Client: Which surface of the target does this nanobody cover? The target is adenosylhomocysteine nucleosidase from Piscirickettsia.

Target sequence: MTIAILVAMEEEVQLLKEHTTGITHEINNILFHEAKIYNQDALIVQTNIGKVNAAMATTLLIERFKPSLVINTGTAGGFHQDLTIGDIIIADKVLHNDVDVTGFGYAYGQIPGLPTHFEPDEHAKIHAEITCQQANLTYYIGTIATGDSFLSTPFLIDRAKTNINNLYAGEMEAAAVAQVCFHANVPALFIRAISDIAGTDDQEKDFSANIQTASKKYTHFISEFFKQHANPLKIKL

Starting nanobody: QVQLQESGGGLVQAGGSLRLSCAVSGITVEDYVMYWYRQAPGKQRELVAIIGPGDFIRYADSAKGRFTISRDNTKNTVYLQMDNLKPEDTAVYYCNAHTIFEDYWGQGTQVTVSS

Predicted structure:
């Protein structure tokens, strides 16, 4: 039974690597690091940036390693007025921010033939919320929007805010991961830490300045998630 | 062997109260996320209440203000206190213990609320 943890960038994986065993697989330029976190088998996957890379990595992951749960994590831009840097977003919905087939009667973000949005595994989401509360991590539950553009221009930000209800975070991989997991019937969980706030001056510079802070938050979440869910077996004794 | 045994169901008039119990063996309820679900005839099973480690508690909208989930760690038992019962609360009530990898269910207890 293996939990896969997907992040896009080398900068996002650095703290997670403390859990690795030293065995790394490389398939089609995607890195799969074997890991063990609180005696639970894990796989840390560097997807590379963007929807196509994330989808390829997730497909290879599922076919080659057959994970029991896929957790997509990393950084994100914040879209809700209550957010500050380092806040955790637990997705209750994930959708494509850059899919618009509405001229044919589909909902914004809906790929024809698929649901209007993707949802995480309900039990994993509950456990994620408990993890945040017990670890004293500030968190919110809301929509994560995915697209192949960094949402920093007024036009892109306004489009996302106008078309997506309860929007909390924007990033570049989650809906691709969710779509692949939907097709494969693999449970998924989407956790992001806020690295920048959409619409602020120098948003790209803030992203660069805050990636380490955000990385500490989602890495802390991952460690606590495994710690809390691995311990019931030991306590039975 | 993990076992969950619900009790306390029965027939009650609308406006009345019932307390369901879920006696648990093989795991420690304090360390698990414990759930109450219900299933009315012809409907999908729906969440009612959650109690987890660190006194994490959540309620479905239909249960808020009327139902109270609790646990007694010394008896390894989870409770659902149901007050101001309505005919639409009629269902089989199930206790569930869940982790990422483990999923344990009781056999259920029938609750019937007459008008």
């Amino acid at each position: 039974m293996t939990i896969a943890i997907l992040v896009a960038m080398e900068e996002e994986v650095q703290l997670l690597k403390e859990h690795t065993t030293g065995i790394t697989h490389e398939i089609n330029n995607i890195l799969f690091h074997e890991a063990k976190i609180y005696n639970q088998d894990a796989l840390i996957v560097q997807t590379n940036i963007g929807k196509v890379n994330a989808a390829m990595a997730t497909t290879l992951l599922i076919e080659r390693f057959k994970p029991s749960l896929v957790i997509n994590t990393g950084t994100a831009g914040g879209f809700h007025q209550d957010l500050t840097i380092g806040d955790i977003i637990i997705a209750d919905k994930v959708l494509h921010n850059d899919v618009d087939v509405t001229g044919f009667g589909y909902a914004y973000g809906q790929i024809p033939g698929l649901p209007t949005h993707f949802e995480p595994d309900e039990h994993a989401k509950i456990h994620a919320e408990i993890t945040c509360q017990q670890a004293n991590l500030t968190y919110y539950i809301g929509t994560i929007a995915t697209g192949d553009s960094f949402l920093s221009t007024p036009f892109l930000i306004d489009r996302a805010k106008t078309n997506i209800n309860n929007l909390y975070a924007g990033e570049m991989e989650a809906a691709a991961v969710a779509q692949v997991c939907f097709h494969a019937n693999v449970p998924a969980l989407f956790i992001r830490a806020i690295s920048d706030i959409a619409g602020t001056d120098d948003q790209e510079k803030d992203f660069s300045a805050n990636i380490q802070t955000a990385s500490k938050k989602y890495t802390h979440f991952i460690s606590e998630f495994f710690k809390q869910h691995a311990n019931p077996l030991k306590i039975k004794l | 062997q993990v076992q969950l045994q619900e009790s306390g169901g029965g027939l009650v008039q609308a406006g009345g109260s019932l307390r369901l119990s879920c006696a648990v063996s093989g795991i420690t309820v304090e360390d698990y996320v414990m759930y109450w679900y219900r299933q009315a005839p012809g409907k999908q099973r729906e969440l009612v209440a959650i109690i987890g480690p660190g006194d994490f508690i959540r309620y479905a909208d239909s249960a808020k203000g009327r139902f109270t989930i609790s646990r007694d760690n010394t008896k390894n038992t989870v409770y659902l206190q149901m007050d101001n019962l309505k005919p639409e609360d009629t269902a089989v009530y199930y206790c569930n213990a869940h982790t990422i990898f483990e999923d344990y269910w009781g056999q259920g207890t029938q609750v019937t609320v007459s008008s």

Consultant: It covers a mostly helical patch, including target H123, I126, H127, E129 and I130, while CDR3 reaches toward target I3 and F225. Numbering is sequential along each chain, not an antibody scheme. All structures and outcomes here come from computation, with nothing measured at the bench.

Client: The first mutant is E30I/F101L. Binder E30 in CDR1 has no stable contact, and F101 in CDR3 rests against target M1, I3 and Q40. How does it fare?

Consultant: It outperforms the start in silico and becomes the best design so far. L101 trades target I3 for A230, P232 and I235, and binder I100 gains a backbone hydrogen bond with target H229. I30 makes no lasting contact, so CDR3 repacking is the likelier cause, though neither substitution is isolated.

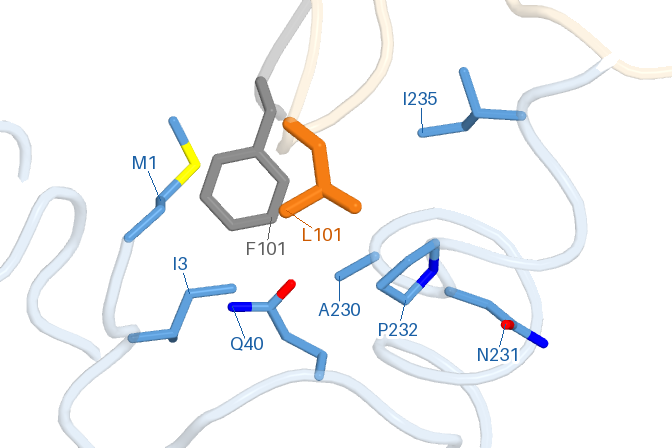
F101L is shown with the old side chain gray, the new one orange, and target residues including M1, Q40 and P232 blue. In every panel, a dashed line is a polar contact in that particular model; the text counts only contacts that most of the models share.

Client: What about T28F/E102M? Binder T28 in CDR1 grazes target L237, and E102 in CDR3 grazes target I235.

Consultant: This mutant underperforms in silico and is dropped. Both new side chains pack against those same partners, so the contacts don't explain the loss.

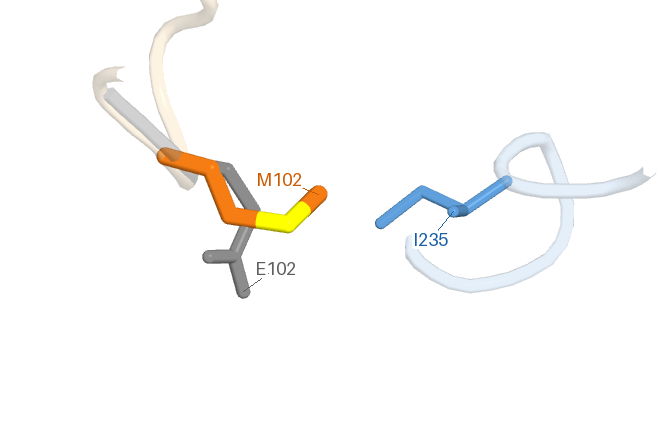
E102M is shown beside target I235.

Client: And P53S/H98Y? Binder P53 in CDR2 brushes target I130 and Q134, while H98 in CDR3 hydrogen-bonds to target H123 and H127.

Consultant: It underperforms in silico by a wide margin, and neither substitution is kept. No reliable binding arrangement emerges. Losing proline's rigidity or histidine's hydrogen bonds could matter, but the pair cannot tell us which.

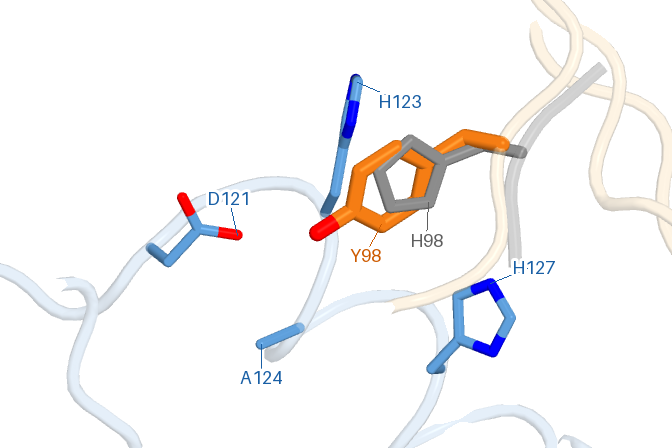
H98Y is shown with target D121, H123, A124 and H127.

Client: How about V33D/H98Y? Binder V33 in CDR1 lies against target H127 and I130, and H98 has those same hydrogen bonds.

Consultant: This pair outperforms the best design so far in silico, and both carry forward. The nanobody shifts: D33 hydrogen-bonds to target H127 and Q228, Y98 packs against target H123 and H127, and framework Y37 and L47 engage target E122. Binder I100 loses its backbone bond. Aspartate may take over the polar role at target H127, letting tyrosine serve as a packing surface.

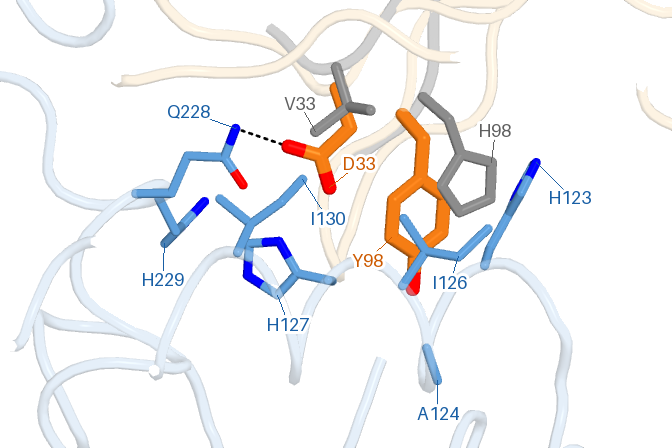
V33D and H98Y are shown with target residues including H123, H127, I130 and Q228.

Client: What happens with D31N/D33N? In CDR1, the backbone of D31 bonds to target Q228, and D33 bonds to target H127 and Q228.

Consultant: In silico it underperforms heavily and is discarded. The nanobody has no dependable placement. Asparagine keeps roughly aspartate's shape, which suggests that negative charge matters at one or both positions.

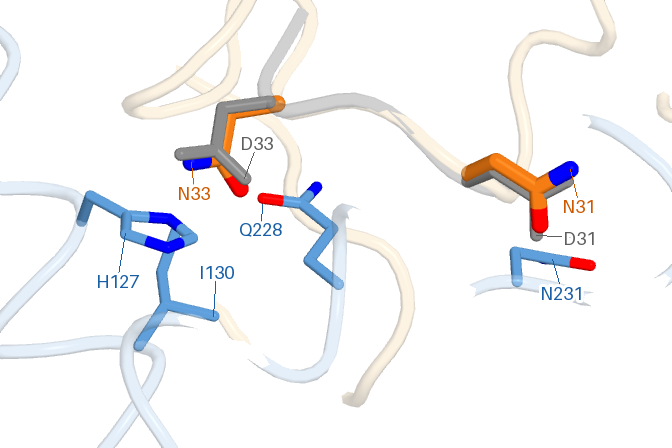
D31N and D33N are laid onto the earlier design's pose near target H127, I130, Q228 and N231.

Client: And P53S/F56Y in CDR2? P53 now sits against target I130, and F56 covers target I126, E129, I130 and Q133.

Consultant: It greatly underperforms in silico, so the best design so far stands. The S53 backbone bonds to target Q134, but Y56 loses target I126 and E129, and binder D31 and L47 lose contacts too. The added hydroxyl may disturb the ring's fit, although serine, present in both this setback and an earlier one, could be responsible.

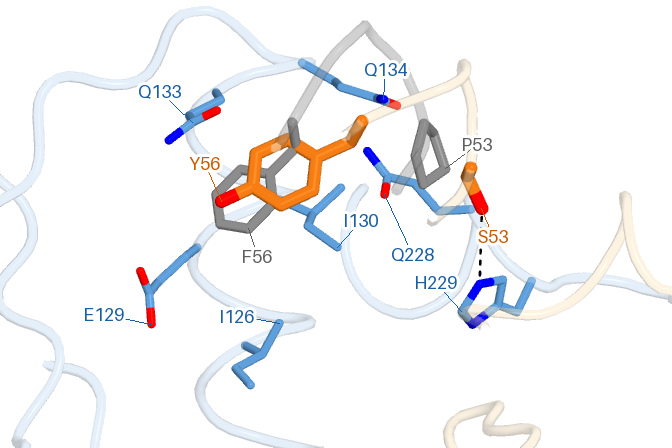
F56Y and P53S are shown with target residues including I126, E129, I130, Q133 and Q134.

Client: What of D31G/G54L? The backbones of binder D31 and G54 bond to target Q228 and Q134, respectively.

Consultant: The mutant underperforms sharply in silico and is set aside. With no trustworthy complex to inspect, I can only suggest that glycine loosens CDR1 or leucine strains CDR2.

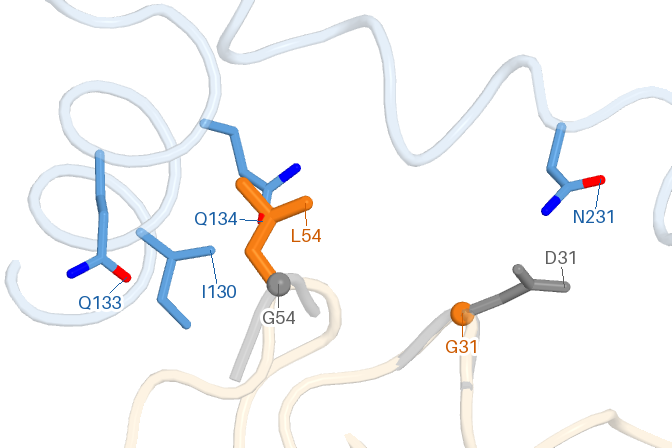
D31G and G54L are overlaid on the earlier design's pose beside target I130, Q133, Q134 and N231.

Client: And G52N/G54L? In CDR2, G52 lightly touches target I130, and G54 has that bond to target Q134.

Consultant: It also underperforms badly in silico and is not retained. Both new residues only skim the target, and the bond to Q134 disappears. Binder D31 and D33 lose target Q228, while new contacts form at target H229. Side chains replacing these glycines may push the nanobody out of position.

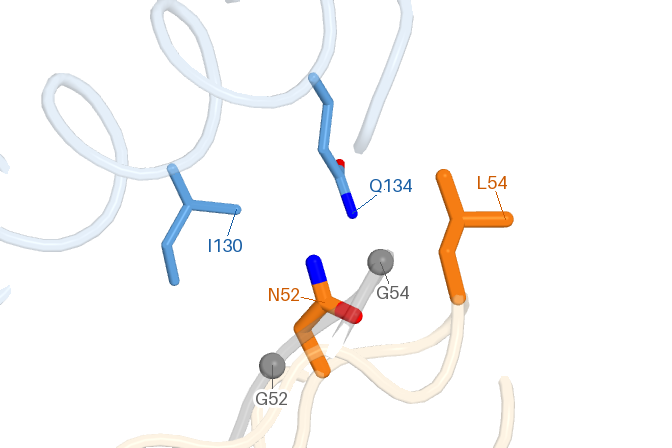
G52N and G54L are shown beside target I130 and Q134.

Client: How does D33I/G52V do? Binder D33 bonds to target H127 and Q228, and G52 grazes target I130.

Consultant: Far worse: it underperforms in silico and is dropped. No convincing pose is found. Isoleucine cannot make aspartate's side-chain hydrogen bonds, and valine may crowd CDR2.

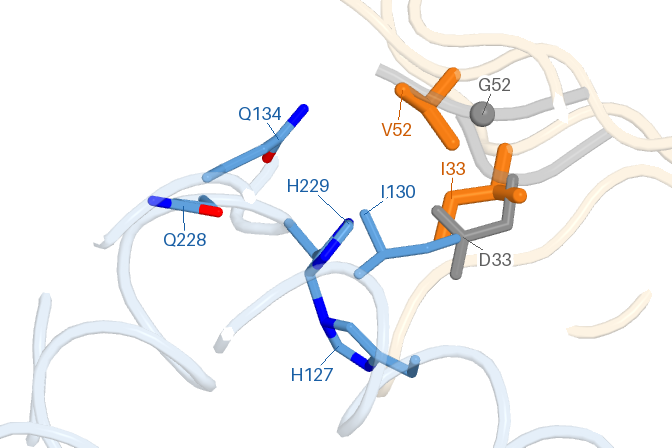
D33I and G52V are shown with target residues including H127, I130 and Q228.

Client: What about D31E/I100V? Binder D31 has its backbone bond to target Q228, and I100 nestles among target I3, H127, F225 and F226.

Consultant: It underperforms in silico, leaving the best design so far unchanged. E31 merely brushes target Q228 and N231, and V100 no longer reaches target F226. Valine may underfill this hydrophobic patch, though the lost hydrogen bond could also contribute.

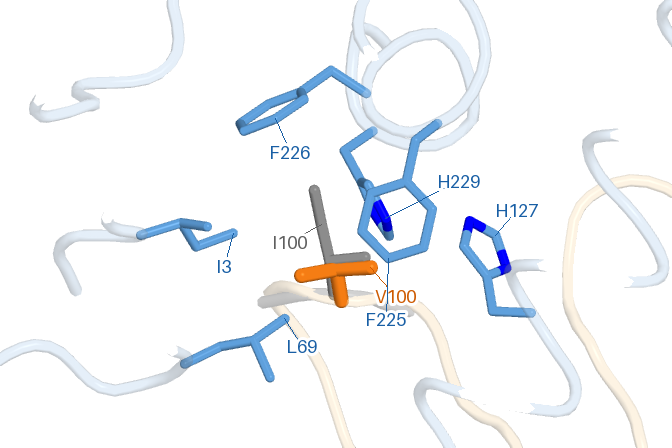
I100V is shown among target residues including I3, H127, F225 and F226.

Client: And Y32P/D33A/G54S? Binder Y32 leans on target K234, D33 bonds to target H127 and Q228, and G54 bonds to target Q134.

Consultant: The trio underperforms severely in silico and is discarded. P32 packs against target L233, but A33 and S54 make only glancing contact, and the framework lets go of target E122. The lost hydrogen bonds probably outweigh the contacts CDR3 regains.

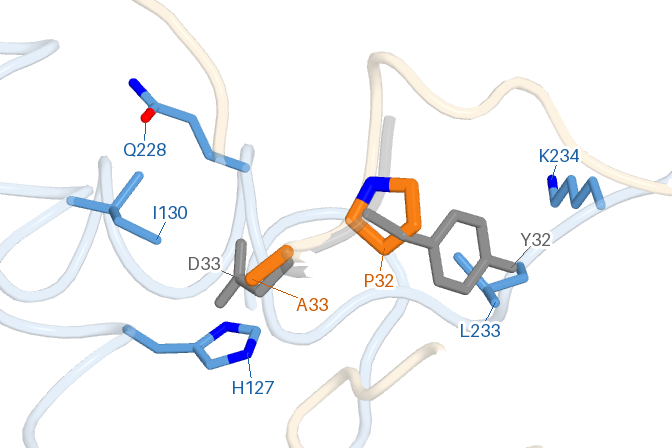
D33A and Y32P are shown with target H127, I130, Q228, L233 and K234.

Client: What comes of P53G/L101F/D103N? Binder P53 rests on target I130, L101 meets target Q40 and H229, and D103 in CDR3 grazes target H123.

Consultant: It outperforms in silico and becomes the best design so far. The restored F101 packs against target M1, I3, Q40 and F226, and binder T99 gains target H229. G53 and N103 touch only lightly, and D33 loses its packing on target I130. Since leucine belonged to an earlier improvement, phenylalanine may particularly suit the shifted pose, but the credit cannot be divided.

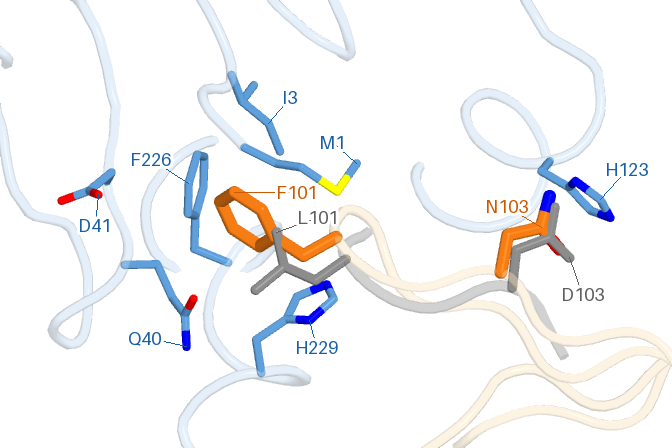
L101F and D103N are shown with target residues including M1, I3, Q40, H123 and F226.

Client: And D33V/N103D? Binder D33 bonds to target H127, and N103 skims target H123.

Consultant: These reversions underperform by a large margin in silico and are not kept. V33 packs against target H127 and I130, D103 has no persistent contact, and binder Y37 and N96 lose hydrogen bonds to target E122 and H123, respectively. Hydrophobic packing seems a poor replacement for this polar network, though the charge at 103 may matter too.

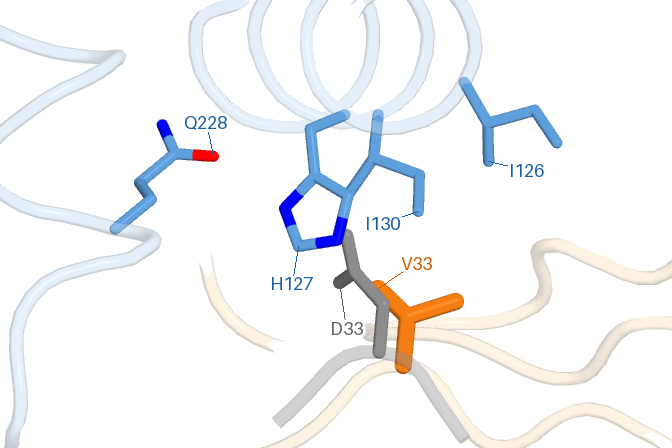
D33V is shown beside target I126, H127, I130 and Q228.

Client: How about Y35H/R58H? Binder Y35 in CDR1 lies against target H123 and I126. R58 in CDR2 forms a salt bridge with target E129, near the similarly charged target K125.

Consultant: In silico, it underperforms greatly and is dropped. Its placement is uncertain. Any relief from repulsion is probably outweighed by giving up the salt bridge or the larger ring.

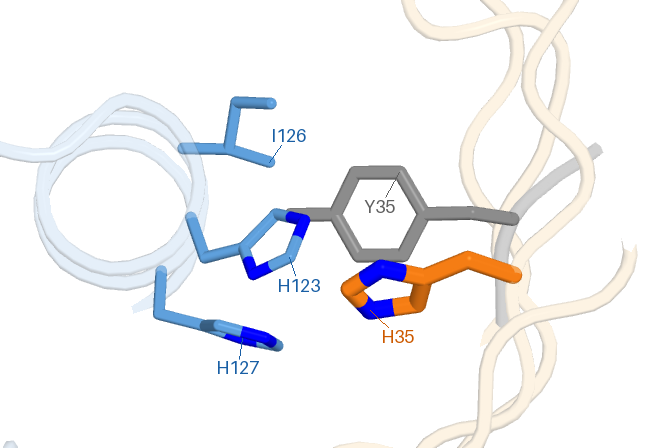
Y35H is shown with target H123, I126 and H127.

Client: And D33E/R58Y/Y98G? Binder D33 bonds to target H127, R58 pairs with target E129, and Y98 covers target H123 and H127.

Consultant: It underperforms heavily in silico and is set aside. No credible complex emerges. A longer acid, a missing positive charge and a deleted ring could each disrupt the fit along this helix.

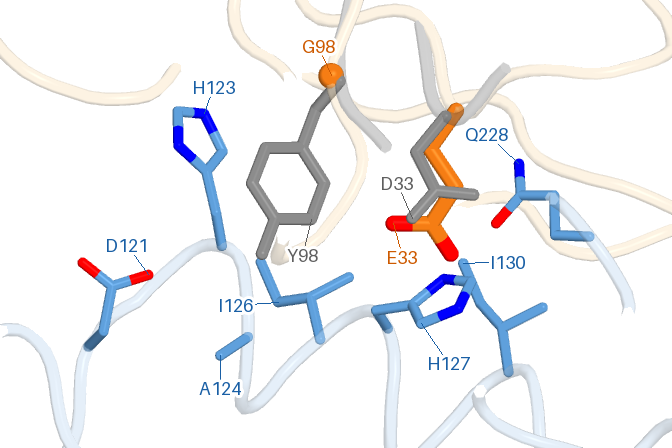
D33E and Y98G are laid onto the earlier design's pose near target residues including H123, H127 and I130.

Client: Which design is best overall?

Consultant: The one carrying E30I/V33D/P53G/H98Y/D103N, with F101 back as it began. It far outperforms the start in silico, and its interface is predicted with confidence.

Final nanobody: QVQLQESGGGLVQAGGSLRLSCAVSGITVIDYDMYWYRQAPGKQRELVAIIGGGDFIRYADSAKGRFTISRDNTKNTVYLQMDNLKPEDTAVYYCNAYTIFENYWGQGTQVTVSS

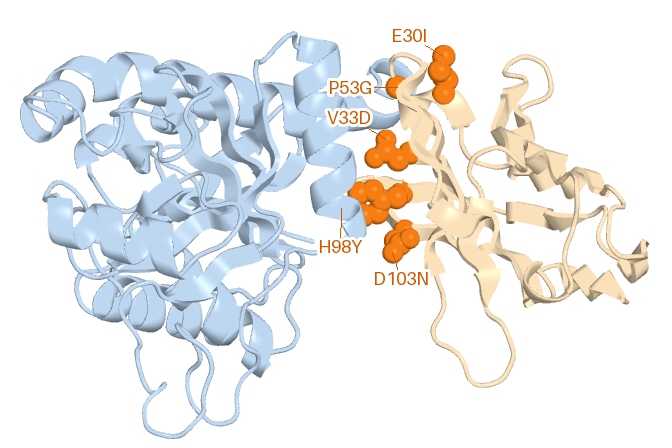
The whole final complex is shown with the target pale blue, the binder pale orange, and side chains that differ from the start as orange spheres.

Client: So what does this target want from a binder?

Consultant: The predictions favor polar and aromatic partners around target H123 and H127: aspartate at binder position 33, tyrosines at 35 and 98, and hydrogen bonds from binder Y37 and N96. Along the same helix, they favor binder F56 against target I130 and a positive R58 opposite target E129. The hydrophobic patch around target I3 and F226 suits bulky nonpolar residues, here binder I100 and F101, while binder E102 pairs with target K234.

They disfavor mutants that replace binder D31 or D33, add side chains at G52 or G54, put serine at 53, or shorten I100. Because the substitutions come in groups, each single-position preference remains an inference.